# Side-chain replacements in a minibinder for Cuniculiplasma riboflavin kinase

This site on Cuniculiplasma riboflavin kinase poses a problem of mixed chemistry. A partly nonpolar helix and the adjoining loops and strands carry both acidic and basic side chains, so a binder must cover the greasy surface while accommodating charges of either sign. All structures and binding outcomes here are computed predictions, not measurements.

Target sequence: MVLIKKEDSLSFDEYGALKTLARIKKKHGSIRLSSSELGEMLLASQQTASRLLIKMEERGFIKRVLTGKKQNITLEEKGINALYEEMAELSDLLGIMENFSISGTVSSGLGEGRYYVSKKPYVVQFSEKLGIIPYPGTLNVKILSEDESKLRMLRANEGILIEGFESDDRTYGDVKAFGCRIKNVECAAIFPYRSVYKDIIEIISSEYLREKLSLNDGDLVKIDFTIRN

Starting binder, 78 residues: MSIAMEEYVKLGKLEKEAKEGGPEAMKEYLKQMLEVLKEFKEEIKKVKDPGQKKLRIKLFKHFYKDYLKEKEEYEKEQ

Predicted structure:
């Protein structure tokens, strides 16, 4: 069970408003409107639209700059991610299967993945749920900027839950995993629950990927995903 | 999840207490760890799907190697 998804859920009205703002940005390149104009678009009063904008700003979905009677609105990272989560949910409900690739460069890691992916409770679950007995370490891939939207989409999916545990006075959190391939090697991309929003994907495999694929830091790799909804 | 691997995970959470409990506690921990690995080996014999059986044999070998390493370290301290 993913522990935090409900705190970031959009209300019905917030979803409608965020989607409308995104539509305006797509059509015009920027978002500038009055609360009255937003209200008309949402079939709601100006007062309702105004309170909704304030609430969404307080929740960190948008930022607003008032200029006269109108507002310049920026969709914040949290708001953009909330829309990706709605898209992922719709894809799941409609049974849409997604095939896509994310490209990046091999990053010189700190070896942090080696330590936590080798813990017994994780290894058993990686084996049972993904068919992977991880080589002790992760291949860290810094994702190309043009693939950021694909990374956001991937992260918004539910994935395979690898349950956290407590050991040695430490808490090891939940990890979300997705099966993938690099060339023809079976892998999984893993996302620890407390992972900061970075442009790095940690990859596990039963193979030592650097050796198996002759990879060095800075090498370009393509990670192939299939999301079955 | 196999019953033996559920026990193995549960046992692994006691490693720190075993080390802090001294040599006799650690000896008992290693004994229990081996017993669970033997149970897992017996479960594997009953697996019918060849792909699943192969994966579980690899997992057994992985954890048995860890056990041997811990046992060797314990014996070195004796």
């Amino acid at each position: 069970m993913v522990l935090i998804k409900k705190e970031d859920s959009l209300s019905f009205d917030e979803y409608g408003a965020l989607k409308t703002l995104a539509r305006i940005k797509k059509k015009h390149g920027s978002i500038r409107l009055s609360s009255s104009e937003l209200g008309e678009m949402l079939l709601a009063s100006q007062q309702t639209a105004s309170r909704l904008l304030i609430k969404m700003e307080e929740r960190g979905f948008i930022k607003r700059v008032l200029t006269g009677k109108k507002q310049n609105i920026t969709l914040e990272e949290k708001g953009i991610n909330a829309l990706y989560e709605e898209m992922a949910e719709l894809s799941d409900l409609l049974g849409i299967m997604e095939n896509f690739s994310i490209s990046g460069t091999v990053s010189s890691g700190l070896g942090e993945g080696r330590y936590y992916v080798s813990k017994k409770p994780y290894v058993v679950q990686f084996s049972e749920k993904l068919g992977i007995i991880p080589y002790p370490g992760t291949l860290n891939v810094k994702i190309l900027s043009e693939d950021e939207s694909k990374l956001r989409m991937l992260r918004a999916n539910e994935g395979i839950l690898i349950e956290g545990f407590e050991s040695d006075d430490r808490t090891y959190g939940d990890v979300k995993a997705f099966g993938c391939r690099i060339k023809n090697v079976e892998c999984a991309a893993i996302f620890p629950y407390r992972s900061v929003y970075k442009d790095i994907i940690e990859i596990i495999s039963s193979e030592y990927l650097r050796e198996k694929l002759s990879l060095n830091d800075g090498d370009l790799v393509k990670i192939d995903f299939t999301i079955r909804n | 999840m196999s019953i033996a691997m559920e026990e193995y995970v549960k046992l692994g959470k006691l490693e720190k207490e075993a080390k802090e409990g001294g040599p006799e506690a650690m000896k008992e921990y290693l004994k229990q760890m081996l017993e669970v690995l033997k149970e897992f080996k017996e479960e594997i014999k009953k697996v019918k799907d060849p792909g699943q059986k192969k994966l579980r044999i690899k997992l057994f070998k992985h954890f048995y190697k860890d056990y041997l390493k811990e046992k060797e370290e314990y014996e070195k301290e004796q």

The binder initially meets the site with helices 1 and 3. Its M5, Y8, V9 and F63 cover the target helix around K120, P121 and V124, while its L55, L59 and H62 lie along target S127, G131 and I133. Each mutant is compared with the parent, meaning the best design so far. Replacements always refer to the binder.

1. Once M33Y is made, the predicted interaction with the target is strengthened. In helix 2, methionine has no steady target contact, whereas tyrosine rests against target K120, plausibly because a ring suits the lysine's hydrocarbon stem. The pose also shifts: binder Y8 gains target P121 and V124, and binder M5 trades V124 for P121. This mutant becomes the parent.

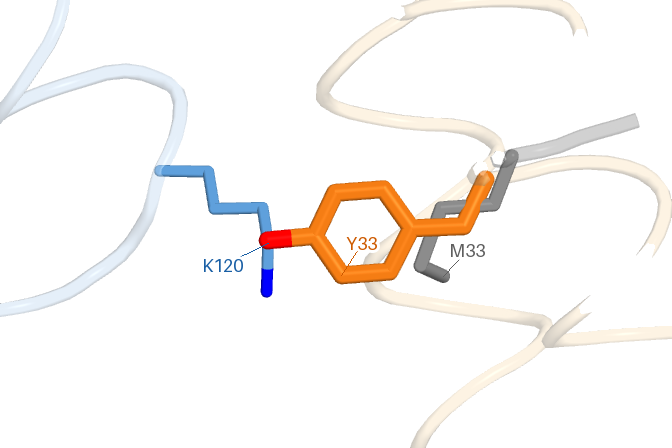
M33Y beside target K120, with the old side chain gray, the new one orange and target residues blue, as in all the close-ups. In every panel, a dashed line is a polar contact in that particular model; the text counts only contacts that most of the models share.

2. According to the model, Y8K/D66N greatly decreases binding. In the parent, Y8 of helix 1 covers target K120, P121 and V124, and D66 of helix 3 grazes K120. The mutant cannot be placed reliably. Adding a positive charge and removing a negative one near that lysine may be responsible, but the two effects cannot be separated.

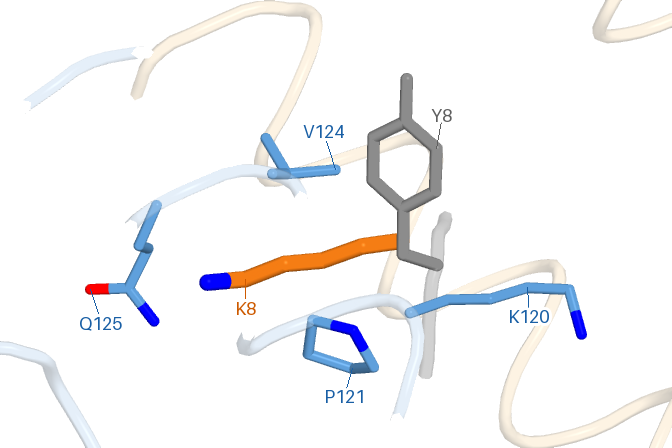
Y8K with target K120, P121, V124 and Q125.

3. L11V/E15A leaves the binder's predicted hold looser than the parent's. Both helix 1 residues engage target K120, L11 by nonpolar contact and E15 through a salt bridge, and neither shorter replacement keeps a steady contact. Binder Y29 also loses its hydrogen bond to K120. Stripping the lysine of partners probably explains the decline.

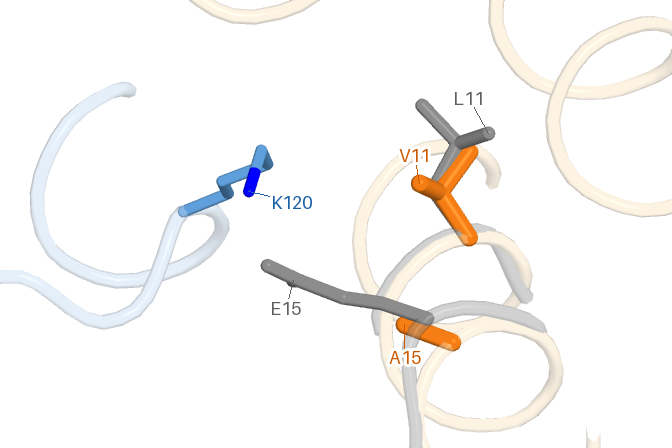
L11V/E15A with target K120.

4. The expected effect of E17A/R56M on affinity is detrimental. Alanine in helix 1 removes a like-charge approach to target D168, which ought to help. Methionine in helix 3, however, gives up the salt bridge to target E128, and binder L59 loses target V124. Those losses seem to outweigh any relief.

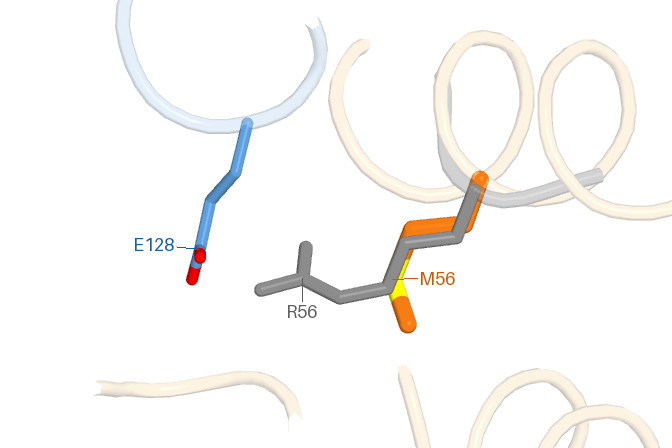
R56M with target E128.

5. The K76R mutant is predicted to bind about as tightly as the parent. Neither side chain makes a steady target contact from this end of helix 3, and the charge is conserved. The parent stays.

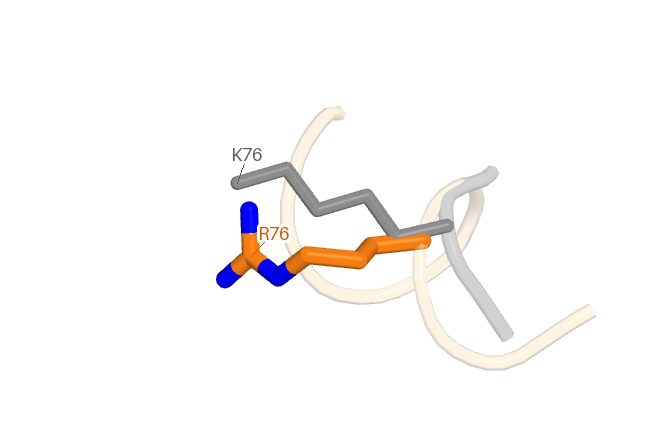
K76R, with no target residue close enough to draw.

6. For F63Y, predicted binding is down. From helix 3, phenylalanine touches target K120, V123 and V124, but tyrosine keeps only K120. The added hydroxyl presumably fits poorly where the ring meets two valines, which offer no side-chain hydrogen-bonding partner.

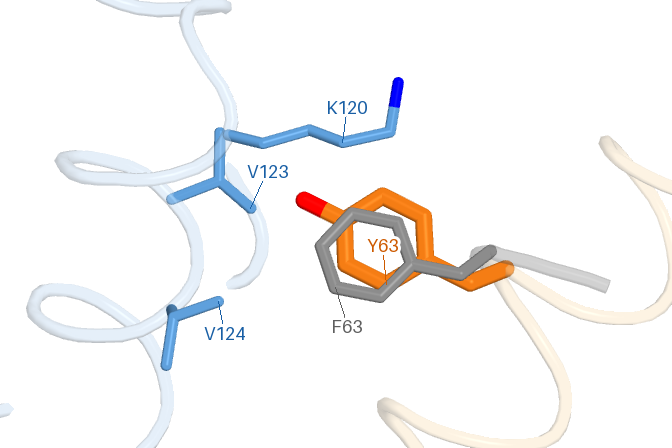
F63Y with target K120, V123 and V124.

7. With Y33Q, the modelled interaction is undermined. Glutamine only brushes target K120, and the pose shifts, undoing the contacts that binder M5 and Y8 gained in the first mutant. Since both methionine and glutamine fall short, the broad ring appears to matter here, perhaps by setting how helix 1 sits.

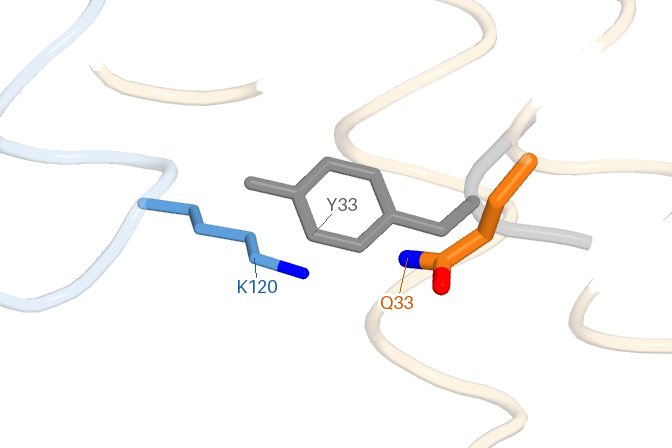
Y33Q with target K120.

8. In the model, V9M decreases binding. Valine in helix 1 touches target P121 and F165, while methionine retains only P121. Binder Y8 loses K120 and P121 too, and a new salt bridge from binder E70 to K120 does not compensate. A compact side chain seems to fit this position better.

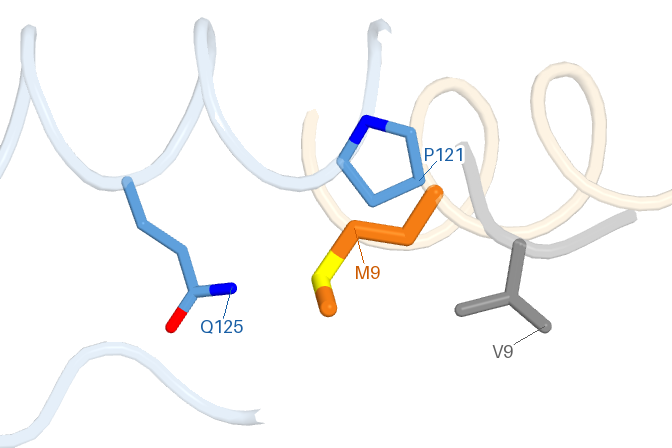
V9M with target P121 and Q125, the old binder laid onto the new pose.

9. Y8M/L59V loosens the predicted hold. Methionine keeps the tyrosine's contacts with target K120, P121 and V124. In helix 3, leucine spans target V124, S127 and I133, but valine reaches only I133. That makes the shortening the likelier culprit, though it is not isolated, and the binder's Y29 hydrogen bond to K120 and K58 contact with I133 also disappear.

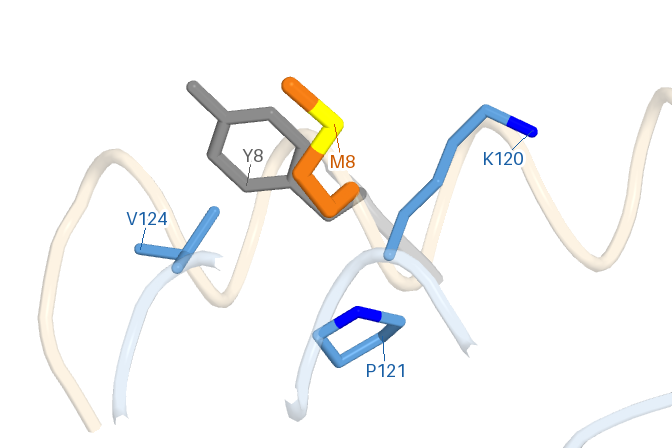
Y8M with target K120, P121 and V124.

10. The computed effect of Y8Q/L59I on affinity is strongly detrimental. Both original residues touch target V124, and without them the model finds no dependable binding arrangement. Glutamine brings an amide to a largely nonpolar patch, and isoleucine branches closer to the backbone than leucine, so either could spoil the fit.

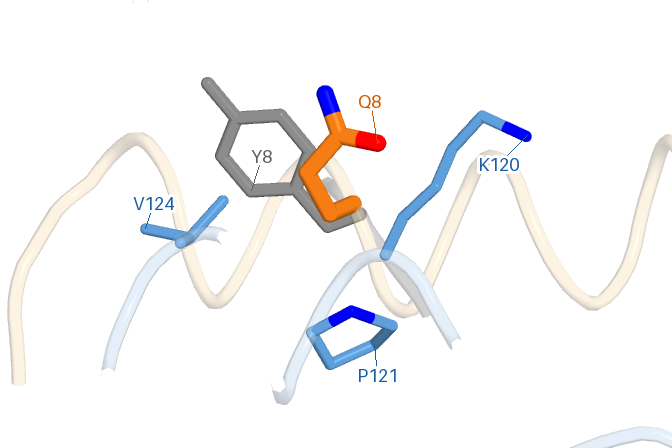
Y8Q with target K120, P121 and V124.

11. The L59F mutant is predicted to bind far less tightly than the parent. Again there is no trustworthy pose from which to read contacts. The space that leucine fills against target V124, S127 and I133 probably cannot take a rigid ring.

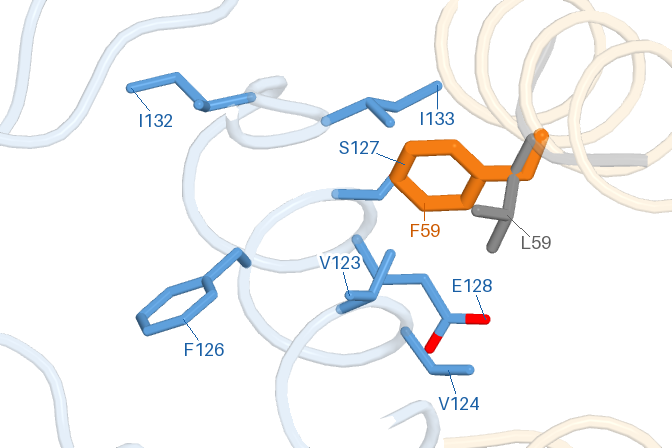
L59F laid onto the parent's pose, with target V123, V124, F126, S127, E128, I132 and I133.

12. The prediction for L59Y is that binding goes down. The binder adopts a different pose, with tyrosine against target Y115, P136 and G137 instead of leucine's usual partners. With the valine, isoleucine and phenylalanine mutants, this suggests that position 59 needs leucine's particular size and shape.

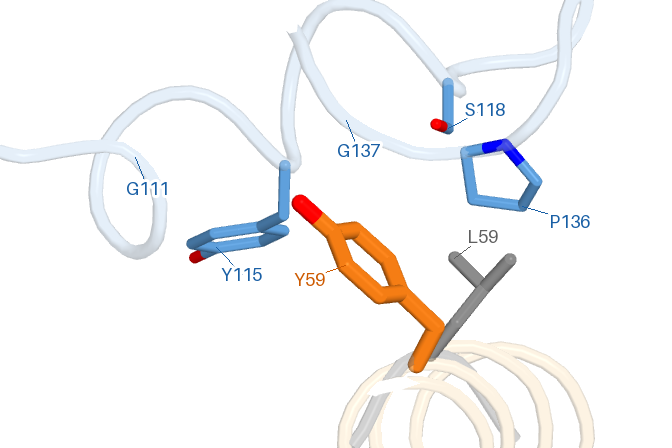
L59Y with target G111, Y115, S118, P136 and G137, the old binder laid onto the new pose.

13. After L55S, the predicted interaction is essentially preserved. Leucine in helix 3 lies against target G131, whereas serine just skims S127. The leucine apparently contributes little, and the parent is retained.

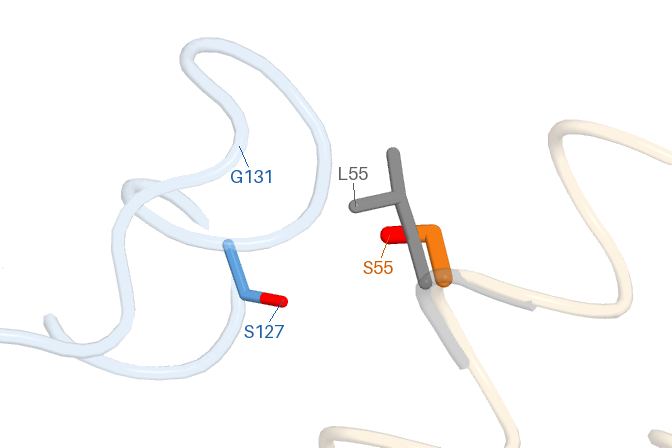
L55S with target S127 and G131.

14. By the model's account, R56P decreases binding. As with methionine here, the salt bridge to target E128 goes, along with the contact between binder L59 and target V124. The recurrence suggests that arginine helps seat helix 3, although proline may also distort the helix itself.

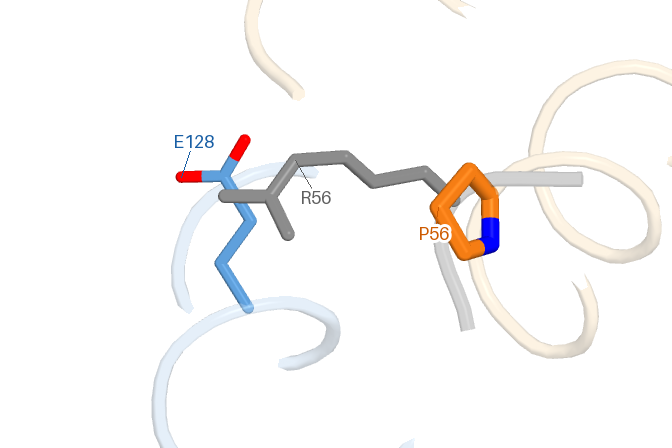
R56P with target E128.

15. K16D leaves the predicted hold tighter. Lysine in helix 1 lies against target D169, so an acid might seem a poor match. Yet aspartate forms a salt bridge with target K119 and a hydrogen bond with S167. These apparently outweigh both the like charge at D169 and the losses elsewhere: binder Y8 and F63 leave K120, and binder R56 drops its bridge to E128. This becomes the parent.

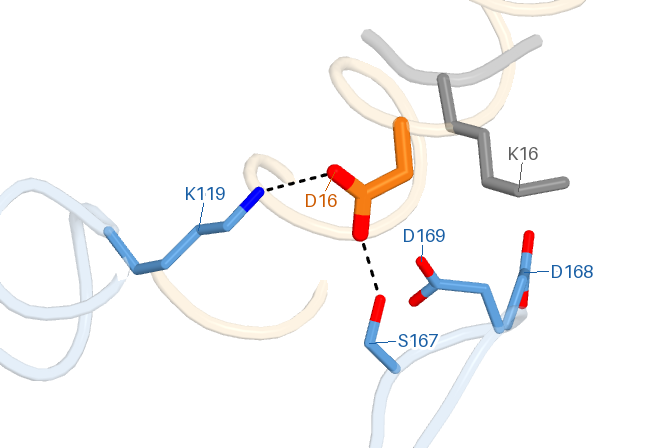
K16D with target K119, S167, D168 and D169.

16. The expected effect of Y8L/L55F on affinity is beneficial. Leucine at 8 only grazes target K120 and V124, where tyrosine covered P121 and V124. At 55, a glancing leucine gives way to a ring lying across target S127, G131 and I133. The pose shifts, bringing binder M1 and V9 onto V124 and M5 onto E128, while M5 leaves P121 and Q125 and V9 leaves F165. The ring's wider coverage is an attractive explanation, but neither replacement is tested alone. Both are carried forward.

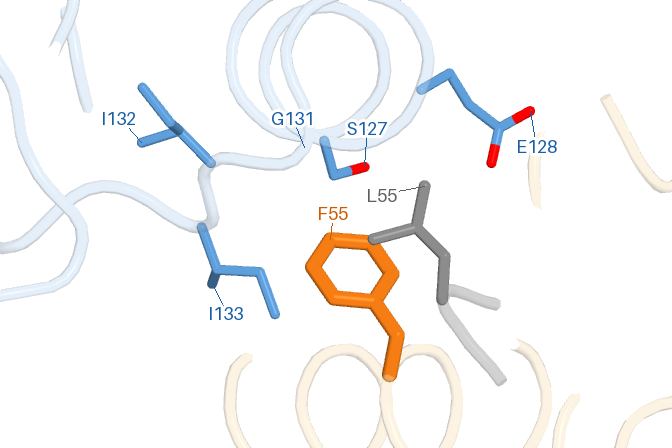
L55F with target S127, E128, G131, I132 and I133.

17. The L8A/E20D mutant is predicted to bind less tightly than the parent. Alanine settles against target K120 and P121, but binder M1 and V9 lose V124, and M5 loses E128, despite new contacts from binder S2 and I3. Further along helix 1, the shorter aspartate escapes the like charge of target D168 but forfeits the salt bridge to R170. Either replacement could account for the decline.

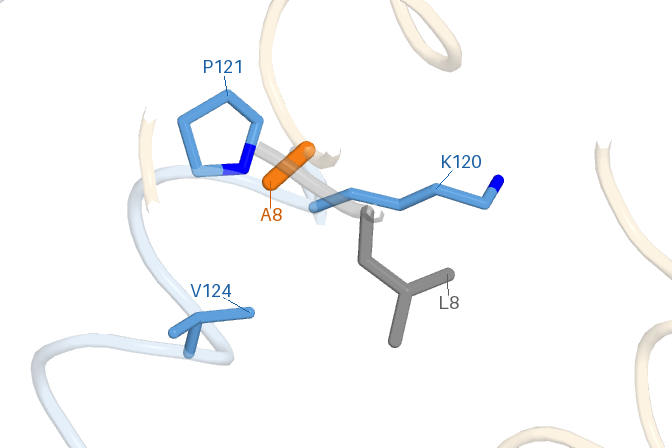
L8A with target K120, P121 and V124.

The best design is therefore mutant 16, carrying Y8L/K16D/M33Y/L55F. Its interface is modelled with confidence, and it is predicted to bind far better than the starting design.

Final sequence: MSIAMEELVKLGKLEDEAKEGGPEAMKEYLKQYLEVLKEFKEEIKKVKDPGQKKFRIKLFKHFYKDYLKEKEEYEKEQ

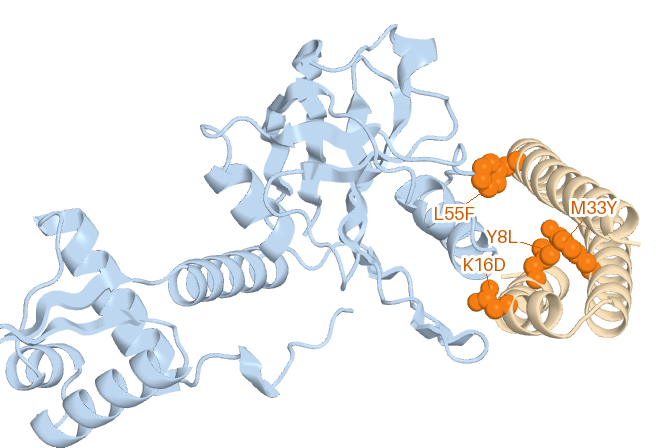
The final complex, with the target pale blue, the binder pale orange and side chains that differ from the start as orange spheres.

The predictions favor a closely fitted nonpolar core over target P121, V123, V124 and I133. In the binder, that means compact valine at 9, leucine at 59 and phenylalanine at 63, with M1 and M5 helping to cover V124. Phenylalanine at 55 with leucine at 8 extends the coverage along target S127 and G131.

Around this core, the predictions favor giving the target's charges partners. Target K120 takes an aromatic ring from binder Y33, a hydrogen bond from Y29 and salt bridges from E15 and D66. Binder position 16 prefers aspartate, which in the final model pairs with target K119 and R170 and hydrogen-bonds to S167 and Y172. Binder E20 also reaches R170, and R56 again bridges to target E128.

The models argue against rings or shorter side chains at 59, a hydroxyl on the ring at 63, methionine at 9, and removing the partners of target K120 or E128. Polar residues at 8 are also suspect, although they appear only in double mutants.